The starting design was an antibody Fv directed at a PadR-like transcriptional regulator from Archaea, and it sat mainly on two target strands and the short loop joining them. Structures and outcomes throughout were computed, with no measurement behind them.

Target sequence: MSQLPRELKKGLIELSILGILSRGRKYGLEIIKELDSLSNGFLKIKEGTLYPALHRMEARGLIESEWEIVESGIPRKYYKLTDEGIKKYEEGKKIWKVMVESMNNILGENDE

Starting heavy chain (HC) and light chain (LC): VH: EVKLQESGPSLVKPSQTLSLTCSVTGDSVSTKLWSWIRQFPGNRLEYMGFVYYTGSTKYNPSLKSRISITRDTSKNQYYLDLNSVTTEDTAVYYCANNLMEYWGQGTTVTVSS VL: DIELTQSPATLSVTPGNSVSISCRASQSISKYNGAYFLFWYQQKSHESPRLLIKYSSELNSGIPSRFSGSGSGTDFTLSINSVETEDLAVYFCQQISPSNRTFGGGTKLEIK

In silico complex, binder last:
């Protein structure tokens, strides 16, 4: 029972990253900031959680990265969806929609 | 693949301005940053500076008062101007992309009276 | 500025033997997302520099696997396993920091 929030977050991290990147390329701290702001703090994650996830997604060909030296002279690593990443995101959105509808029915949260 | 090519005079007189052009294909100078590097006789490499896609620049402090890097996005080119040259500015001049993964072939500039 | 000192200045080798080139920095090389912004270049006579190694240890695309990079902090090494005659060149290390980009003085690899 008390484990559900962590398990839900774990299952959501990849799809959340795909969702953030569907709107354009981002560097790591931007992804963290947008996850936090778009979820009103629910999906606040640390660099120690984010970067291993990004590494696994890149290894699977879902995202790709490119270093860029920005105006300040600081390097930033930008991530963007590959074609396979876009495909995975669209599949994930469809599954998420079904899952939300199904869970609302089971939990009795359907208000008319 | 990004390709860069330097062009400009091979001989410049002391006290004049050295002006070079870098032509870029395979990427746009309206993105990222674009660099100039030079190589002196004896192989020493010196990073000269960059122009960022916004038009902002950052220069090697040793050149700050003499150097200007600009760009023309309509031609997909960027430029080096080095004022008040001396014989010590004789070098091979290279342009290069953001992380210096791609370099031009270089252009030799001799400063001599 | 971060000063890079390469050693040796000149290295003579018989083809088939292995060599190492050292690059020592005057202060720690900038590290971003676990990557040191230290690069190795090969320059053959009358050519522009060719990128060999990115981020201290990542082989650039199209570079033979006999080249490798290692190191951390202030001490970095380029290794060439089983040197070939085509490896006759000058080798440079290079660092990128917010303040400037600097190069080592070069190491000339000669064939005995």
């Amino acid at each position: 029972m008390s484990q559900l929030p962590r398990e839900l977050k774990k299952g959501l991290i990849e799809l959340s990253i795909l969702g953030i990147l569907s709107r354009g390329r981002k560097y790591g701290l931007e992804i963290i900031k947008e996850l936090d702001s778009l979820s009103n703090g629910f999906l606040k994650i640390k660099e120690g959680t984010l970067y291993p996830a990004l590494h696994r997604m890149e290894a699977r060909g879902l995202i790709e990265s490119e270093w860029e030296i920005v105006e300040s002279g600081i390097p930033r690593k930008y991530y963007k969806l590959t074609d396979e990443g876009i495909k995975k995101y669209e599949e994930g959105k469809k599954i998420w929609k079904v899952m939300v509808e199904s869970m609302n029915n089971i939990l009795g949260e359907n208000d008319e | 693949e990004v390709k860069l090519q330097e062009s400009g005079p091979s001989l410049v007189k002391p006290s004049q301005t050295l002006s070079l052009t870098c032509s870029v294909t395979g990427d746009s100078v309206s993105t990222k940053l674009w660099s100039w590097i030079r190589q002196f006789p004896g192989n020493r490499l010196e990073y000269m500076g960059f122009v960022y896609y916004t038009g902002s620049t950052k220069y090697n402090p040793s050149l700050k008062s003499r150097i200007s890097i600009t760009r023309d996005t309509s031609k997909n080119q960027y430029y080096l101007d080095l004022n008040s040259v001396t014989t010590e500015d004789t070098a091979v001049y290279y342009c290069a992309n953001n992380l210096m993964e791609y370099w031009g072939q270089g252009t030799t500039v001799t400063v001599s009276s | 500025d971060i000063e890079l000192t390469q050693s040796p200045a000149t290295l003579s080798v018989t083809p088939g033997n292995s060599v190492s080139i050292s690059c020592r920095a005057s202060q720690s090389i900038s590290k971003y997302n676990g990557a040191y912004f230290l690069f190795w270049y090969q320059q053959k006579s009358h050519e522009s520099p060719r990128l060999l190694i990115k981020y201290s240890s990542e082989l650039n695309s199209g570079i033979p696997s006999r080249f490798s990079g290692s190191g951390s902090g202030t001490d970095f090494t380029l290794s060439i396993n089983s040197v070939e005659t085509e490896d006759l060149a000058v080798y440079f290390c290079q660092q990128i920091s917010p303040s400037n980009r600097t190069f080592g003085g070069g190491t000339k690899l000669e064939i005995k």

Numbering runs sequentially along each chain, without an antibody scheme, and residues not marked HC or LC belong to the target. The HC covered Glu68 through Ser72 and formed a salt bridge from HC Lys32 to Glu66. The LC gathered around Trp67, Ile74 and Pro75 and reached Tyr51 on a helix.

The first step changed HC serine 56 to glycine and HC asparagine 98 to tyrosine. The serine, in CDR-H2, hydrogen-bonded to Glu71, while the CDR-H3 asparagine lay against Ile69 and bonded to its backbone. The pair ranked lower than the incumbent and gave no dependable pose. Losing a hydroxyl or crowding Ile69 with a ring could each have been responsible.

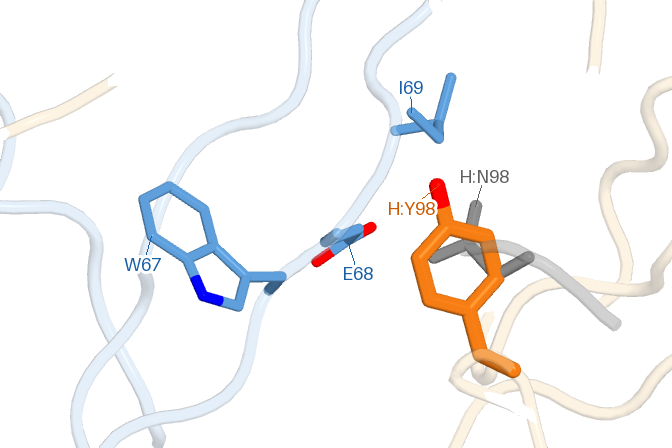
HC asparagine 98 to tyrosine near Trp67, Glu68 and Ile69, with the old side chain gray, the new one orange and target residues blue. These views use one predicted model apiece and draw its polar contacts as dashes; the text goes by what most predictions agree on, which may be fewer bonds.

Next came HC tyrosine 52 to histidine with LC asparagine 33 to aspartate. The CDR-H2 tyrosine rested on Val70 and Glu71, and the CDR-L1 asparagine on Tyr51 and Trp67. Predicted affinity was lower, and the binder's placement was uncertain. A smaller ring may have covered less surface, or a carboxylate may have been costly to bury against aromatics.

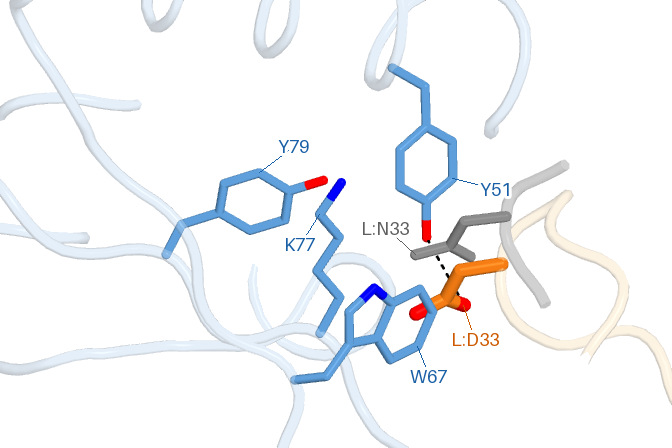
LC asparagine 33 to aspartate near Tyr51, Trp67, Lys77 and Tyr79.

HC tyrosine 52 to leucine was then tried alone, at the same contact with Val70 and Glu71. It scored below the incumbent, with no reliable pose. Leucine is hydrophobic but has neither a flat face nor a hydroxyl, so nonpolar bulk was apparently insufficient.

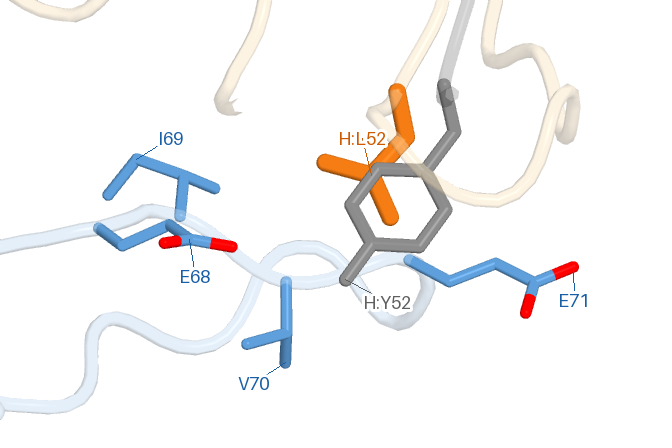
HC tyrosine 52 to leucine, laid onto the earlier pose, near Glu68, Ile69, Val70 and Glu71.

Another step replaced that ring over Val70 and Glu71 by changing HC tyrosine 52 to methionine. The edit was predicted to be deleterious, and its contacts could not be assigned. A flexible chain can mold itself to a surface, but probably made a poor substitute for a rigid ring.

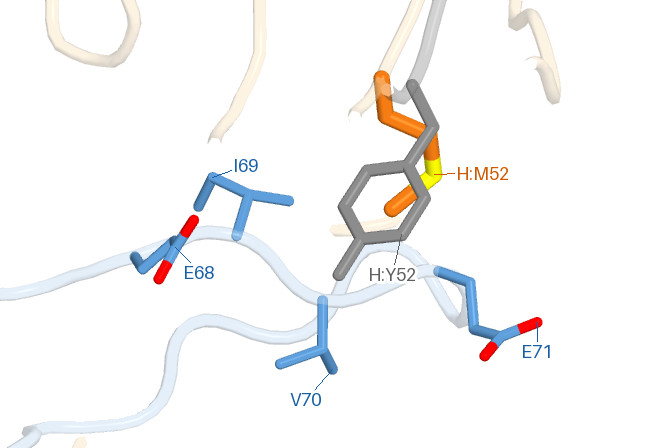
HC tyrosine 52 to methionine near Glu68, Ile69, Val70 and Glu71.

HC asparagine 98 to valine was paired with LC tyrosine 55 to asparagine. The former residue bonded to the Ile69 backbone, and the latter, in CDR-L2, leaned on Trp67. The modelled interface deteriorated, leaving no settled arrangement. Valine has no side-chain hydrogen bond to offer and asparagine covers little of an indole, so either edit might explain it.

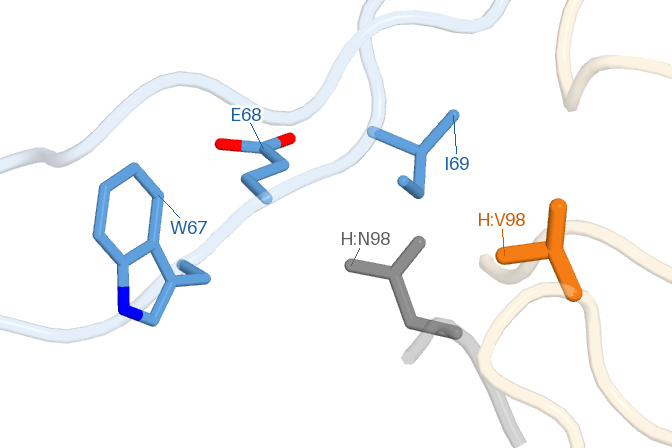
HC asparagine 98 to valine near Trp67, Glu68 and Ile69.

HC tyrosine 52 to glutamine put an amide where the ring met Val70 and Glu71. This variant ranked lower and could not be placed with confidence. Hydrogen-bonding ability without the ring seemed no more adequate than hydrophobicity alone.

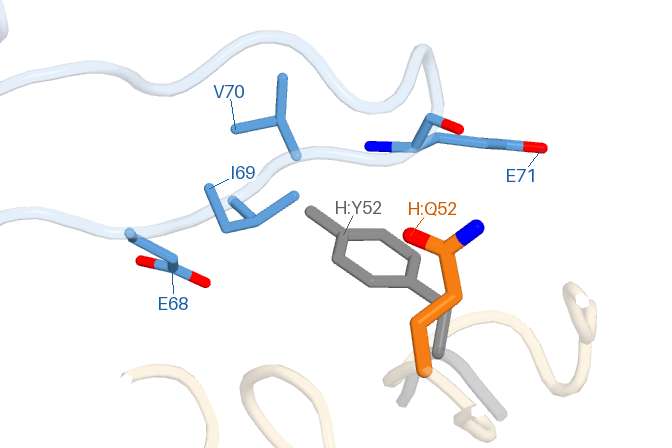
HC tyrosine 52 to glutamine near Glu68, Ile69, Val70 and Glu71.

The following step combined HC methionine 100 to proline with LC asparagine 33 to glycine. The CDR-H3 methionine had no consistent target contact, whereas the asparagine touched Tyr51 and Trp67. The pair scored above the starting design and became the incumbent. The proline also made no lasting contact and the glycine only grazed Tyr51, but the pose shifted. HC Phe50 met Gly73, and HC Tyr52 gained contact with Ile69 and a hydrogen bond to its backbone. HC Lys32 lost its salt bridge, and HC Leu99 left Trp67 and Ile69. Proline restricts a backbone and glycine frees it, so altered loop shapes may have reseated the binder, though neither edit could be credited separately.

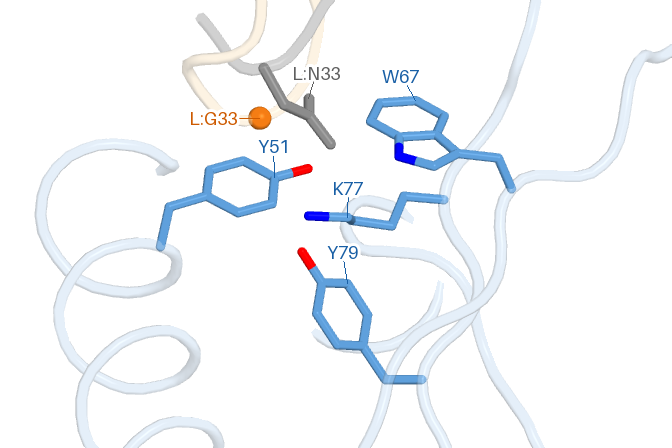
LC asparagine 33 to glycine near Tyr51, Trp67, Lys77 and Tyr79.

On that background, LC alanine 35 to isoleucine accompanied LC tyrosine 55 to isoleucine. Both old residues touched Trp67, and the tyrosine also met Pro75. Predicted affinity was lower, with no trustworthy pose. A branched side chain may have overfilled the alanine's space or fitted the indole less well than tyrosine did.

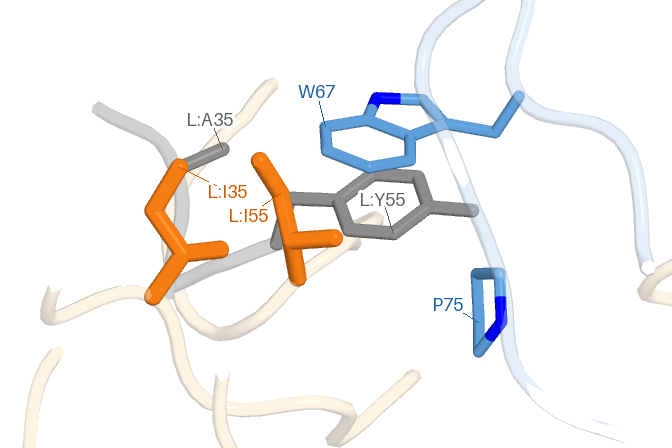
LC tyrosine 55 to isoleucine and LC alanine 35 to isoleucine near Trp67 and Pro75.

HC lysine 58 to glycine removed a CDR-H2 side chain that now only brushed Ser72. The design ranked far lower, and its position was unresolved. So slight a contact did not explain the loss. Glycine may have loosened the loop, or the positive charge may have mattered near Glu71.

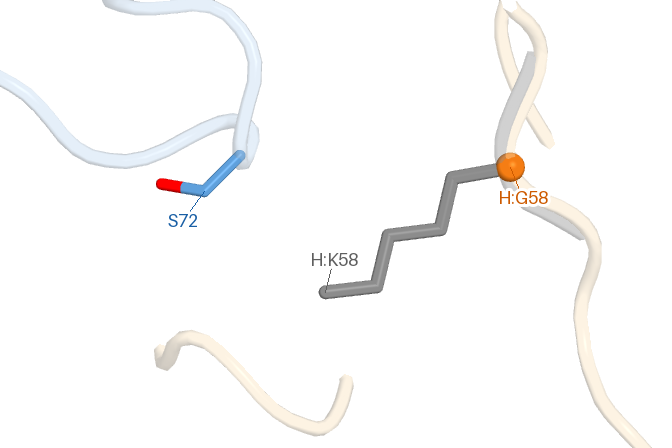
HC lysine 58 to glycine, laid onto the earlier pose, near Ser72.

HC tyrosine 52 to arginine altered a residue that by now spanned Ile69, Val70 and Glu71 and bonded to the backbones of Ile69 and Glu71. The modelled interface deteriorated sharply, and no convincing pose emerged. Although arginine could in principle pair with Glu71, it presumably could not reproduce the tyrosine's fit along the strand.

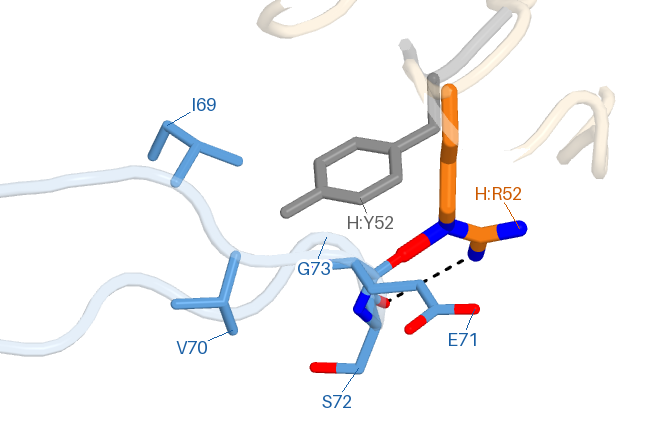
HC tyrosine 52 to arginine near Ile69, Val70, Glu71, Ser72 and Gly73.

HC serine 56 to arginine exchanged the hydroxyl bonded to Glu71 for a long, positive side chain. The result scored far below the incumbent and lacked a well-defined pose. Together with the earlier glycine variant, this suggested that the site suited a short hydrogen-bond donor.

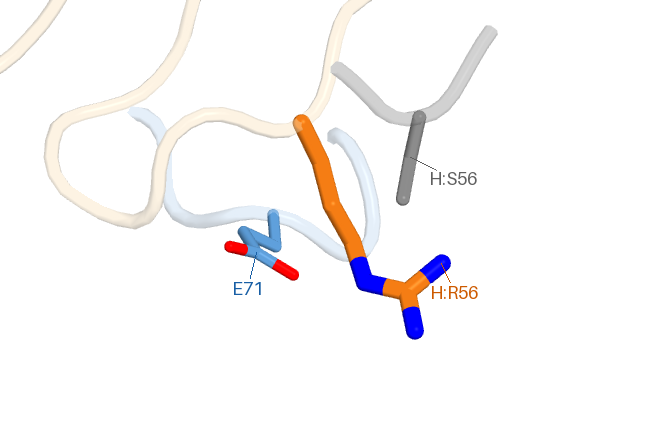
HC serine 56 to arginine near Glu71.

HC phenylalanine 50 to histidine was then combined with HC tyrosine 52 to arginine, changing the CDR-H2 rings over Gly73 and over Ile69 through Glu71. The combination was predicted to be strongly deleterious, and its placement was unreliable. The arginine alone had already caused a large drop, so the histidine evidently did not rescue it, and its own effect remained unknown.

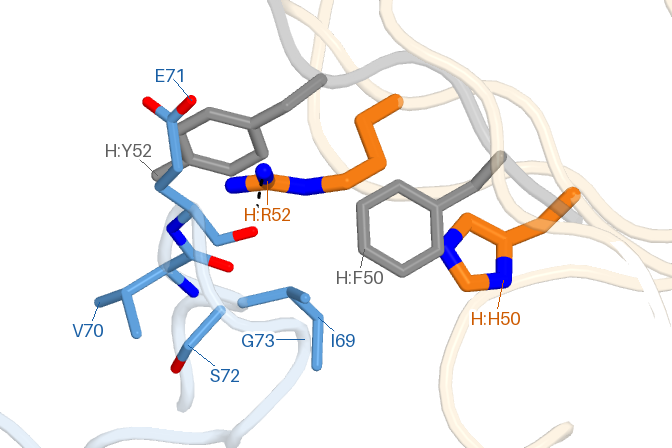
HC tyrosine 52 to arginine and HC phenylalanine 50 to histidine near Ile69, Val70, Glu71, Ser72 and Gly73.

In CDR-L3, LC proline 98 to arginine changed a residue lying against Ile74. Predicted affinity was higher, and the edit was carried forward. The arginine kept that contact and gained no new partner, leaving the improvement unexplained by contacts. Its aliphatic stem or a freer backbone may have helped.

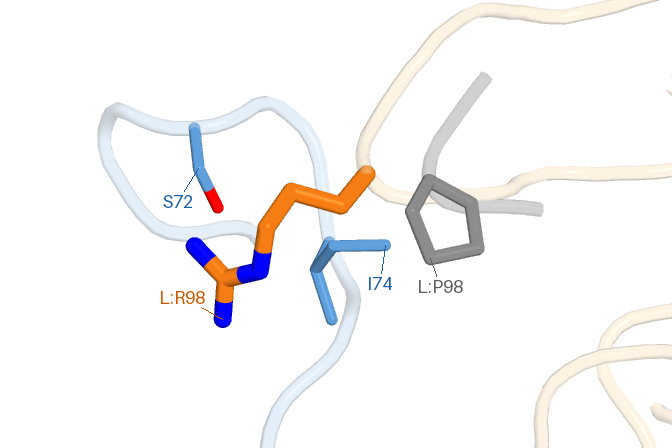
LC proline 98 to arginine near Ser72 and Ile74.

In the same loop, LC isoleucine 96 to serine was joined with LC serine 97 to proline. The isoleucine nestled against Ile74 and Pro75, while the serine just reached Ile74. This step ranked far lower, with no credible pose. It may have stripped away hydrophobic cover, distorted the loop, or both.

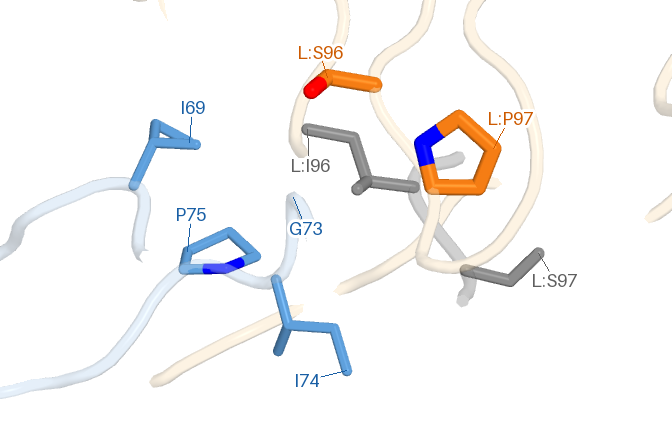
LC isoleucine 96 to serine and LC serine 97 to proline near Ile69, Gly73, Ile74 and Pro75.

LC tyrosine 32 to glutamate replaced a CDR-L1 ring that touched Trp67 and Lys77 and hydrogen-bonded to the Gly28 backbone. The modelled interface improved greatly, making this the new incumbent. The glutamate gave up the Gly28 bond but still touched Trp67, lay along Arg76 in a salt bridge, and bonded to the Lys77 backbone. Elsewhere, HC Phe50 gained contact with Ser72, and LC Arg98 came close to the like-charged Arg76. A carboxylate probably suited this basic stretch because it could both pair with a charge and accept a backbone hydrogen bond.

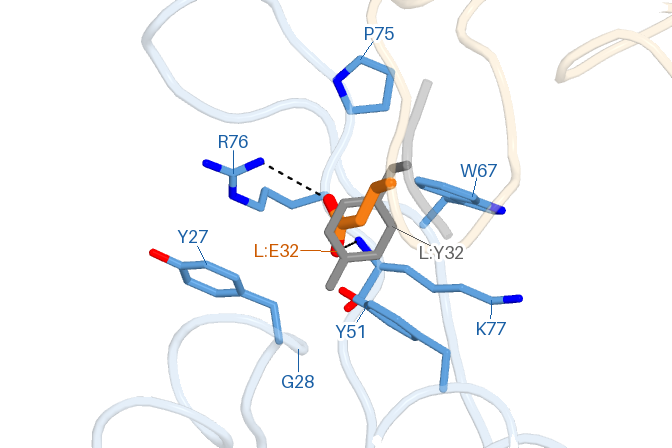
LC tyrosine 32 to glutamate near Tyr27, Gly28, Tyr51, Trp67, Pro75, Arg76 and Lys77.

The best design thus carried HC methionine 100 to proline, LC asparagine 33 to glycine, LC proline 98 to arginine and LC tyrosine 32 to glutamate. It ranked far higher than the start, and its predicted interface was moderately confident.

Its sequence: VH: EVKLQESGPSLVKPSQTLSLTCSVTGDSVSTKLWSWIRQFPGNRLEYMGFVYYTGSTKYNPSLKSRISITRDTSKNQYYLDLNSVTTEDTAVYYCANNLPEYWGQGTTVTVSS VL: DIELTQSPATLSVTPGNSVSISCRASQSISKEGGAYFLFWYQQKSHESPRLLIKYSSELNSGIPSRFSGSGSGTDFTLSINSVETEDLAVYFCQQISRSNRTFGGGTKLEIK

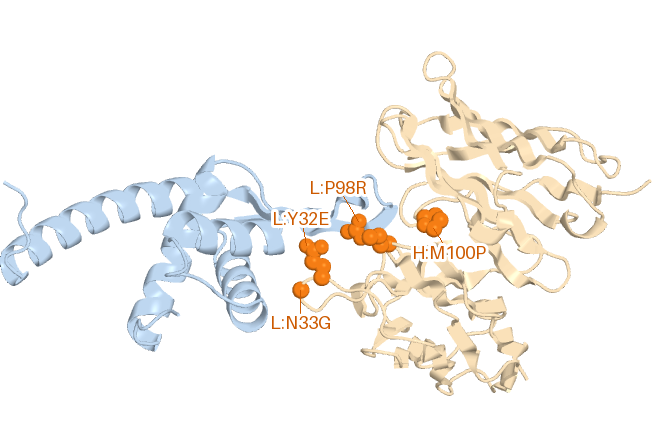
The whole final complex, with the target pale blue, the binder pale orange and side chains differing from the start as orange spheres.

For this target, the predictions favored tyrosine at HC 52, lying along Ile69 through Glu71 and bonding to the backbone, with small hydroxyl residues at HC 54 and 56 facing Glu71. They favored an acid at LC 32 for Arg76 and Lys77, and arginine over proline at LC 98. The best model covered Trp67, Ile74 and Pro75 with LC Ala35, Phe37, Tyr55 and Ile96, and included LC Gly33 and HC Pro100, which were supported only as a pair. The clearest things to avoid were replacing HC Tyr52, putting arginine at HC 56 and reducing HC Lys58 to glycine. Paired edits disturbing HC Asn98, LC Tyr55 or LC Ile96 were also disfavored, though the individual causes remained uncertain.